Engineer: An arginine on one of the target's strands stands out at this site, a positive charge beside a cluster of hydrophobic side chains. The target is the cyclophilin-type PPIase domain of rat spliceosome-associated protein CWC27 homolog.

Its sequence is: TNGKVLLKTTAGDIDIELWSKEAPKACRNFIQLCLEAYYDNTIFHRVVPGFIVQGGDPTGTGTGGESVYGAPFKDEFHSRLRFNRRGLVAMANAGPHDNGSQFFFTLGRADELNNKHTIFGKVTGDTVYNMLRLTEVDIDDEERPRNPHRIKSCEV

The starting design is a 92-residue minibinder: MRVHEAGELIIKDVEKNDYISKDVKKNLVKDLKEAVKDIKKAKNKEELEELAIKYVRIIISYNLGGGPAIHEALDKIYKKAKKLLKEEVEKQ

Backbone model:
Amino acid sequence: TNGKVLLKTTAGDIDIELWSKEAPKACRNFIQLCLEAYYDNTIFHRVVPGFIVQGGDPTGTGTGGESVYGAPFKDEFHSRLRFNRRGLVAMANAGPHDNGSQFFFTLGRADELNNKHTIFGKVTGDTVYNMLRLTEVDIDDEERPRNPHRIKSCEV
Amino acid sequence: MRVHEAGELIIKDVEKNDYISKDVKKNLVKDLKEAVKDIKKAKNKEELEELAIKYVRIIISYNLGGGPAIHEALDKIYKKAKKLLKEEVEKQ
């Protein structure tokens, strides 16, 4: 089996299975940031209903966050990993090879993201319902929650 | 106007924006042009609505990072695209 991370959030625990063979740099980044408590008390700052929920920015603005490597790192695409279901875990970015600390969960099929965002894991078991609870917040016109859920701590 | 023409107007907004970096602009415009081609091929209103949603999701997918000025510029373009394309789909 692949590595596992437990995100303890205000919406409940989210259990993530990591796909280290397919996305080794992204998985190492995610694991190490969890171990460093980098994600502790960070919010899920963007919720796009039916599409994604995004977090992993210590500034909470959507413009921050840094990889464990100290610089943006390369994309890791795999032909068999497609944005074809909810509960996928992927790196956020603002273009090619621009991975930092921000990540998102899919809330459904999102084929338009194929070959643009590194998929590095999935939410497992019934904790997918806790992931969905992240979206049960009031959001503004820019898809930002007025009262966001947050990561309390991570267990690797 | 037609939905694909609304998409072309949004592409012009992206191209004119001084706060969006040249690399983001190039990639985003390429993706939106491909999405416009798909919209032109739509066979019915249901498919058109689905493709319009896909179009606006492309925009927000590029707004998952970057500095504050780029983030705000793309948020404004996203809001305009979401409203305009939804309105034009509903007119079909």

Analyst: Every structure and change in binding we discuss is a computational prediction, not an observation.

Engineer: The first trial puts methionine in place of Arg57, on the binder's third helix. What does that arginine touch?

Analyst: It hydrogen-bonds to the target's Gly50 backbone, rests against Phe51 and Glu112, and forms a salt bridge with that glutamate. The methionine version is expected to be a weaker binder. It has no reliable modelled position on the target, so blaming the missing polar group is only an inference.

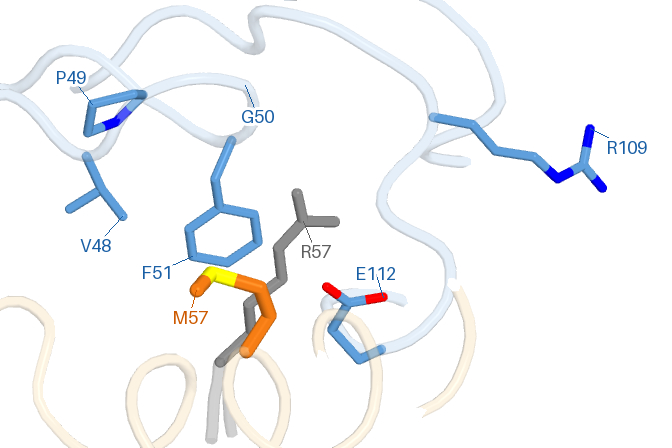
Methionine in place of Arg57 near target Gly50, Phe51 and Glu112, with the old side chain gray, the new one orange and target residues blue. Here and below, any dashes link polar atoms that lie close in one sampled model; the text counts only contacts that most of the models share.

Engineer: And lysine in place of Arg57?

Analyst: Again we expect a weaker binder. Lysine still lies against the target's Phe51 and Glu112 but makes neither the hydrogen bond nor the salt bridge. Positive charge alone seems insufficient without the reach and multiple hydrogen-bond donors of arginine's guanidinium group.

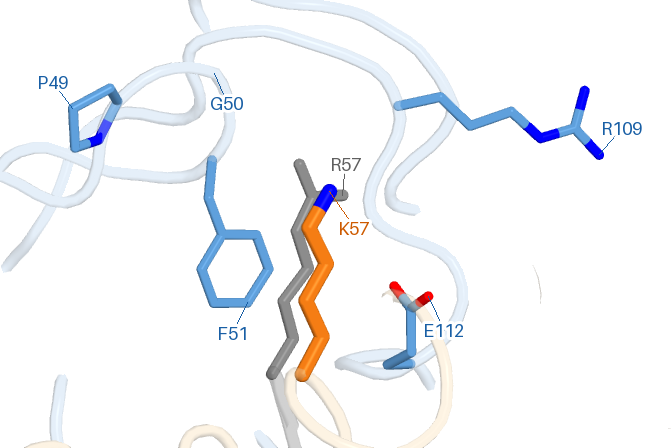
Lysine in place of Arg57, near target Gly50, Phe51 and Glu112.

Engineer: What about isoleucine in place of Tyr62, on the same helix?

Analyst: The tyrosine only grazes the target's Asn93, Ala94 and Lys116. Predicted binding is about the same, so the parent sequence, our best so far, stays. Isoleucine brushes Asn93 and Ala94, and the aromatic ring appears dispensable here.

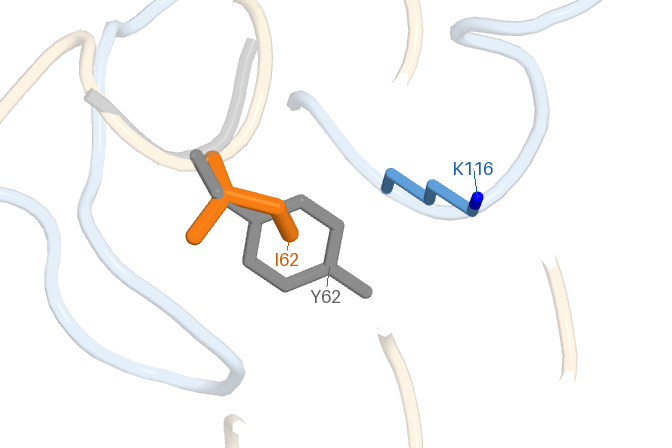
Isoleucine in place of Tyr62, beside target Lys116.

Engineer: On the binder's fourth helix, what does leucine in place of His71 do?

Analyst: The histidine hydrogen-bonds to the target's Arg46 and leans on Thr63. The variant should bind about as well, by prediction, and is not kept. Leucine just skims the target's Gly62 and Thr63. Binder Asp75 loses its salt bridge to Arg46, while binder Ile60 gains contact with target Val48. Those polar links may be worth little, or the new packing may offset them.

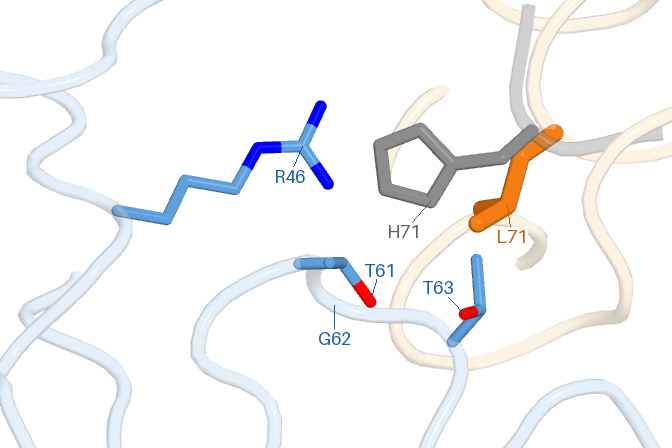
Leucine in place of His71, near target Arg46, Gly62 and Thr63.

Engineer: Next come two mutations together: glutamine in place of Gly65, in the binder's loop, and asparagine in place of Lys82, on its fourth helix.

Analyst: The glycine lightly touches the target's Gly62, Asn93 and Ala94, and the lysine pairs with Glu143. This variant is expected to be a weaker binder. Glutamine meets the target's Asn93 and Gln102, with a hydrogen bond between its backbone and that of Asn93, but the new asparagine finds no lasting partner. Binder Ile60 and Asp75 also lose their links to target Arg46. Neither mutation can be blamed alone.

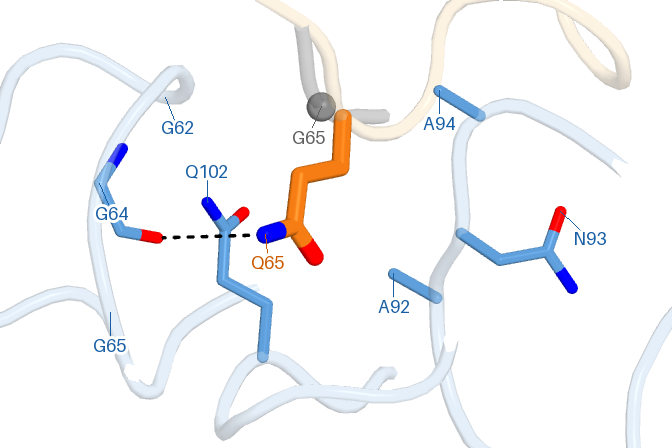
Glutamine in place of Gly65, near target Asn93, Ala94 and Gln102.

Engineer: What about arginine in place of Gly65, by itself?

Analyst: Expected binding hardly moves, so glycine stays. Arginine lies along the target's Asn93 and Gln102 and reaches Asp98, forming a salt bridge and a hydrogen bond to its backbone. The cost of ordering and desolvating a long side chain may cancel those gains.

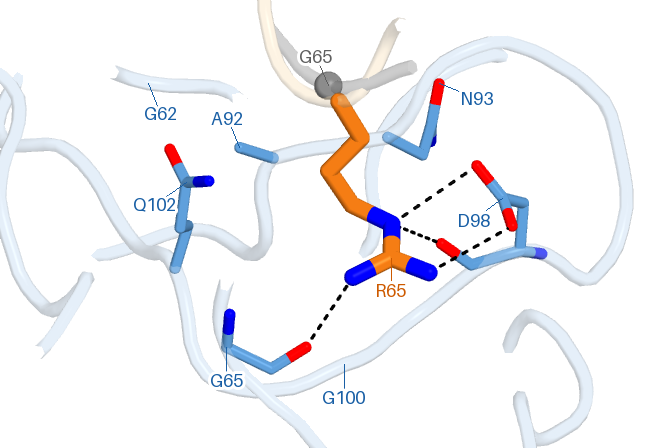
Arginine in place of Gly65, near target Asn93, Asp98 and Gln102.

Engineer: How does glutamate in place of Arg57 fare?

Analyst: It replaces the partner of the target's Gly50, Phe51 and Glu112, and a weaker binder is expected. Glutamate still touches Phe51 and Glu112, but now sets two negative charges together, and binder Asp75 loses its bridge to target Arg46. Repulsion probably compounds the loss of arginine's bonds.

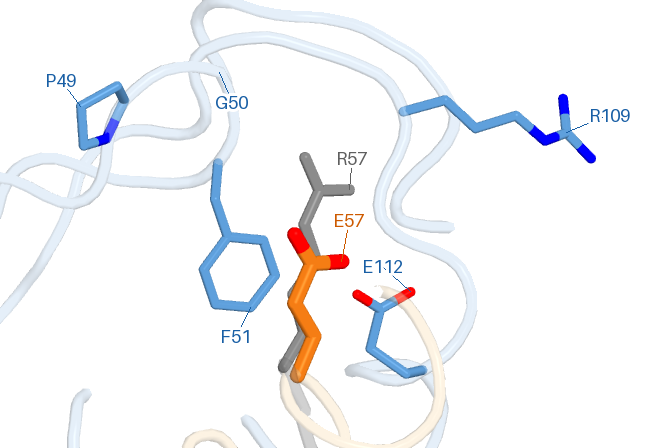
Glutamate in place of Arg57, near target Phe51 and Glu112.

Engineer: And aspartate in place of Tyr62?

Analyst: The tyrosine has only those glancing contacts with the target's Asn93, Ala94 and Lys116. With aspartate, the design is expected to be a weaker binder. No dependable bound arrangement emerges, so contacts cannot explain it. Since isoleucine is tolerated, the position may prefer a largely nonpolar side chain.

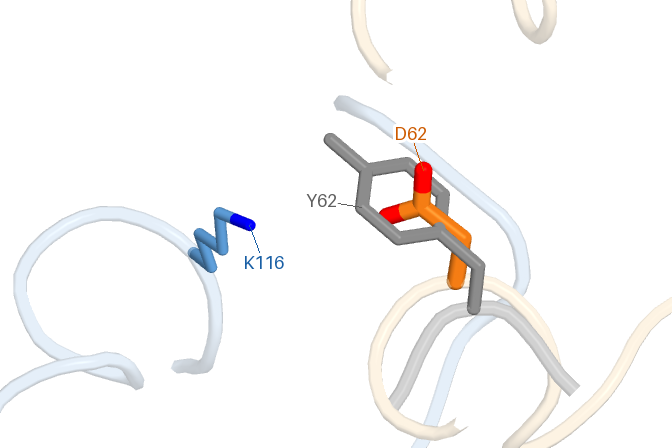
Aspartate in place of Tyr62, beside target Lys116.

Engineer: Now take histidine in place of Asn63, in the loop, with arginine in place of Tyr78, on the fourth helix.

Analyst: The asparagine's backbone hydrogen-bonds to the target's Arg46, while the tyrosine touches and hydrogen-bonds to Glu143. The result is expected to be a much stronger binder and becomes the parent sequence. Histidine keeps the backbone bond and adds another hydrogen bond to Arg46. Arginine forms a salt bridge with Glu143 and bonds to the target's Asp141 backbone, though it sits near the positive Arg46.

Binder Ile60 shifts from Arg46 to target Val48, and binder Asp75 and Lys82 lose their salt bridges. The extra hydrogen bond and a cation facing the acidic loop could both help, but their shares cannot be separated.

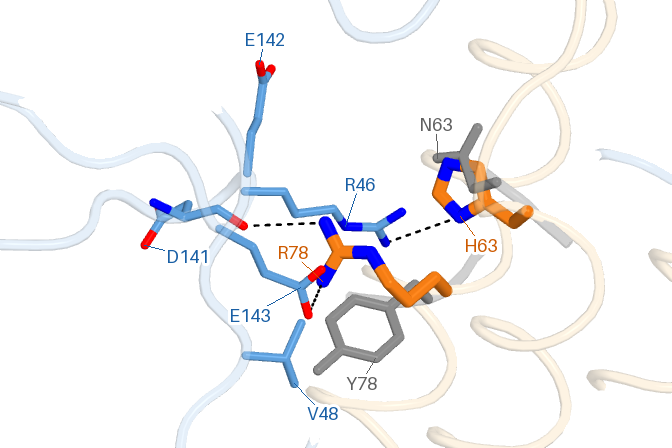
Arginine in place of Tyr78 and histidine in place of Asn63, near target Arg46, Asp141 and Glu143.

Engineer: From that parent sequence, what does glutamate in place of His63 do?

Analyst: The histidine holds the target's Arg46 through both backbone and side chain. Glutamate is expected to make a much weaker binder. It forms a salt bridge with Arg46, but the backbone bond goes. Binder Ser61 and Tyr62 lose contact with target Lys116, and binder Leu64 loses a backbone bond to target Asn93. Although binder Arg57 regains its bridge to target Glu112, the loop's seating seems to matter more than charge pairing.

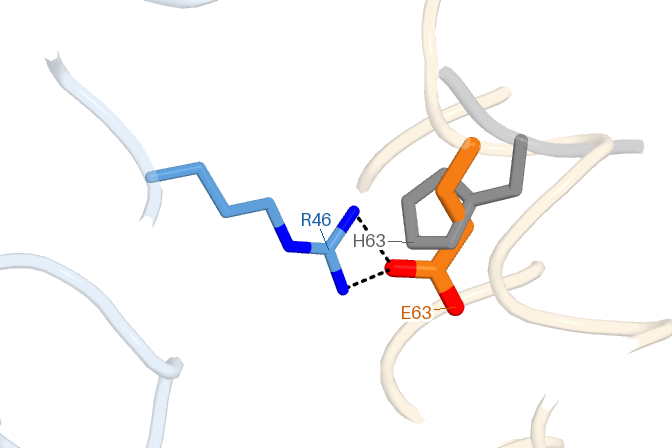
Glutamate in place of His63, beside target Arg46.

Engineer: And glutamate in place of Gly65?

Analyst: In this parent sequence, the glycine's backbone bonds to that of the target's Asn93. We expect a far weaker binder. Glutamate keeps the bond and contacts Asn93 and Gln102, but approaches the target's Asp98. Repulsion is a plausible cause, given that arginine is tolerated here in the earlier parent sequence.

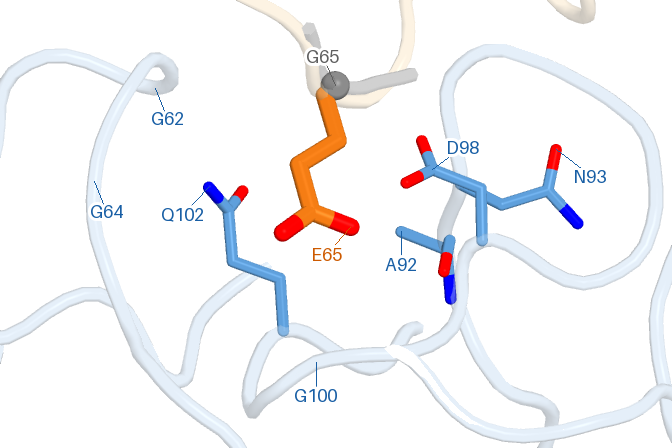
Glutamate in place of Gly65, near target Asn93, Asp98 and Gln102.

Engineer: What happens with methionine in place of Ile58, on the third helix?

Analyst: The isoleucine sits against the target's Glu112. The mutant is expected to be a weaker binder. Methionine only brushes Glu112 and Lys116, and that looser fit probably outweighs the salt bridge binder Arg57 recovers with Glu112.

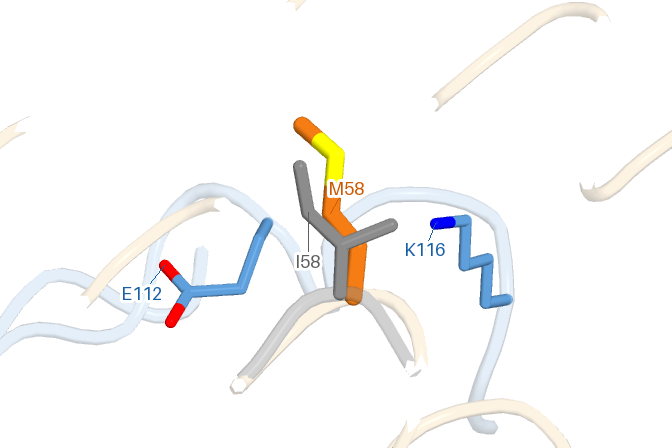
Methionine in place of Ile58, near target Glu112 and Lys116.

Engineer: Further along that helix, how about alanine in place of Ile60?

Analyst: The isoleucine covers the target's Val48 and Phe51. A much weaker binder is expected. Alanine gains a backbone bond to target Arg46 but gives up that hydrophobic patch, and binder Ser61 and Tyr62 lose their target contacts. Small gains elsewhere do not compensate, suggesting that the branched side chain both buries the patch and positions the helix.

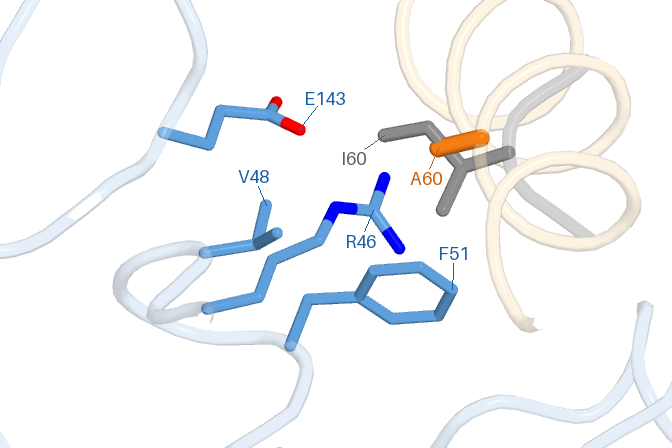
Alanine in place of Ile60, near target Arg46, Val48 and Phe51.

Engineer: On the second helix, what about glutamate in place of Asp23?

Analyst: The aspartate has no persistent contact with the target. This design is expected to be a stronger binder, and the mutation is carried forward. Glutamate rests on the target's Pro96. With charge unchanged, the extra methylene probably supplies the reach.

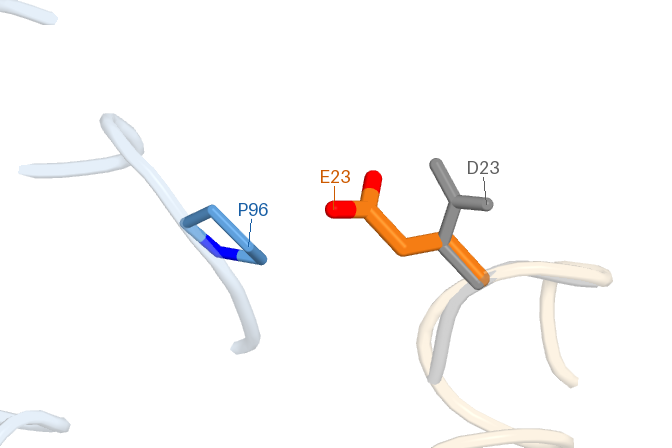
Glutamate in place of Asp23, beside target Pro96.

Engineer: What comes of glycine in place of Arg57 together with phenylalanine in place of Asp75?

Analyst: The arginine still engages the target's Gly50, Phe51 and Glu112, while the aspartate, on the fourth helix, lies near the like-charged Glu142 and Glu143. The double mutant is expected to be a far weaker binder, and its placement on the target is uncertain. Losing arginine fits the other trials there, and glycine may loosen the helix, but neither mutation is isolated.

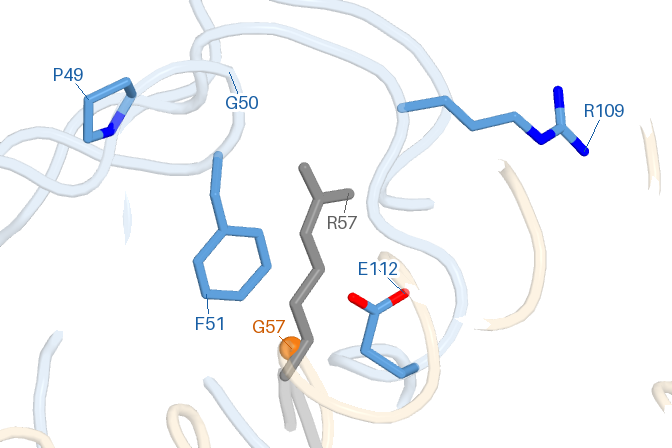
Glycine in place of Arg57, near target Gly50, Phe51 and Glu112.

Engineer: In the loop, what does methionine in place of Leu64 do?

Analyst: The leucine occupies a pocket formed by the target's Gln54, Ala92, Phe104 and His117, with backbone bonds to Gln54 and Asn93. We expect a stronger binder, which becomes the parent sequence. Methionine keeps all those contacts and also reaches target Ile52, while binder His63 settles against target Arg46. The longer, flexible chain probably fills the pocket better.

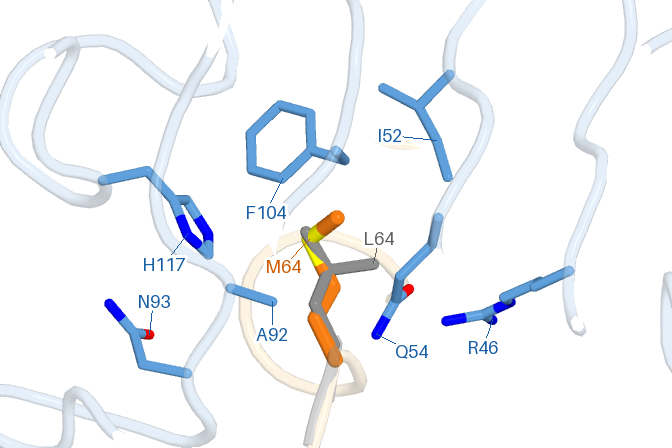
Methionine in place of Leu64, among target Ile52, Gln54, Phe104 and His117.

Engineer: And arginine in place of Lys79, on the fourth helix?

Analyst: The lysine touches the target's Asp141 and forms a salt bridge with Glu142. Predicted binding is essentially unchanged, so lysine stays. Arginine keeps the bridge and moves its packing to Glu142, suggesting that either cation serves.

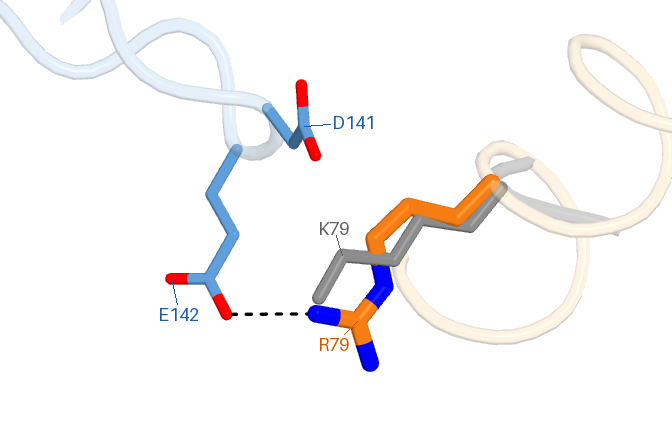
Arginine in place of Lys79, near target Asp141 and Glu142.

Engineer: Which design is best overall?

Analyst: The one carrying Glu23, His63, Met64 and Arg78, which is expected to be a much stronger binder than the start and has a confidently modelled interface.

Its sequence is: MRVHEAGELIIKDVEKNDYISKEVKKNLVKDLKEAVKDIKKAKNKEELEELAIKYVRIIISYHMGGGPAIHEALDKIRKKAKKLLKEEVEKQ

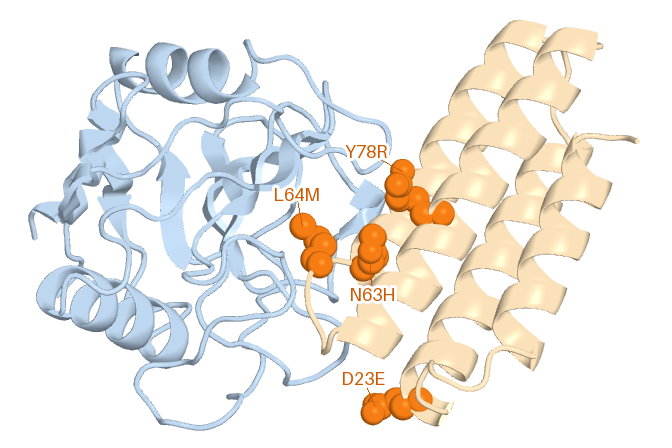
The final complex, with the target pale blue, the binder pale orange and side chains that differ from the start as orange spheres.

Engineer: So what does this target want from a binder?

Analyst: The predictions favor hydrophobic packing framed by well-placed hydrogen bonds. Binder Met64 fills the pocket around target Phe104, Ile60 covers target Val48 and Phe51, and Ile58 fits against target Glu112. Binder position 57 prefers arginine, even over lysine, probably for its bond to the target's Gly50 backbone. His63 and Arg78 are favored as a pair, facing the target's Arg46 and its acidic loop from Asp141 to Glu143. Binder position 79 accepts lysine or arginine, and glutamate at 23 reaches target Pro96.

They disfavor shrinking binder Ile60, methionine at 58, and acidic side chains at 57, 62, 63 or 65. An added salt bridge does not by itself mean stronger predicted binding, especially when it costs the loop its backbone hydrogen bonds.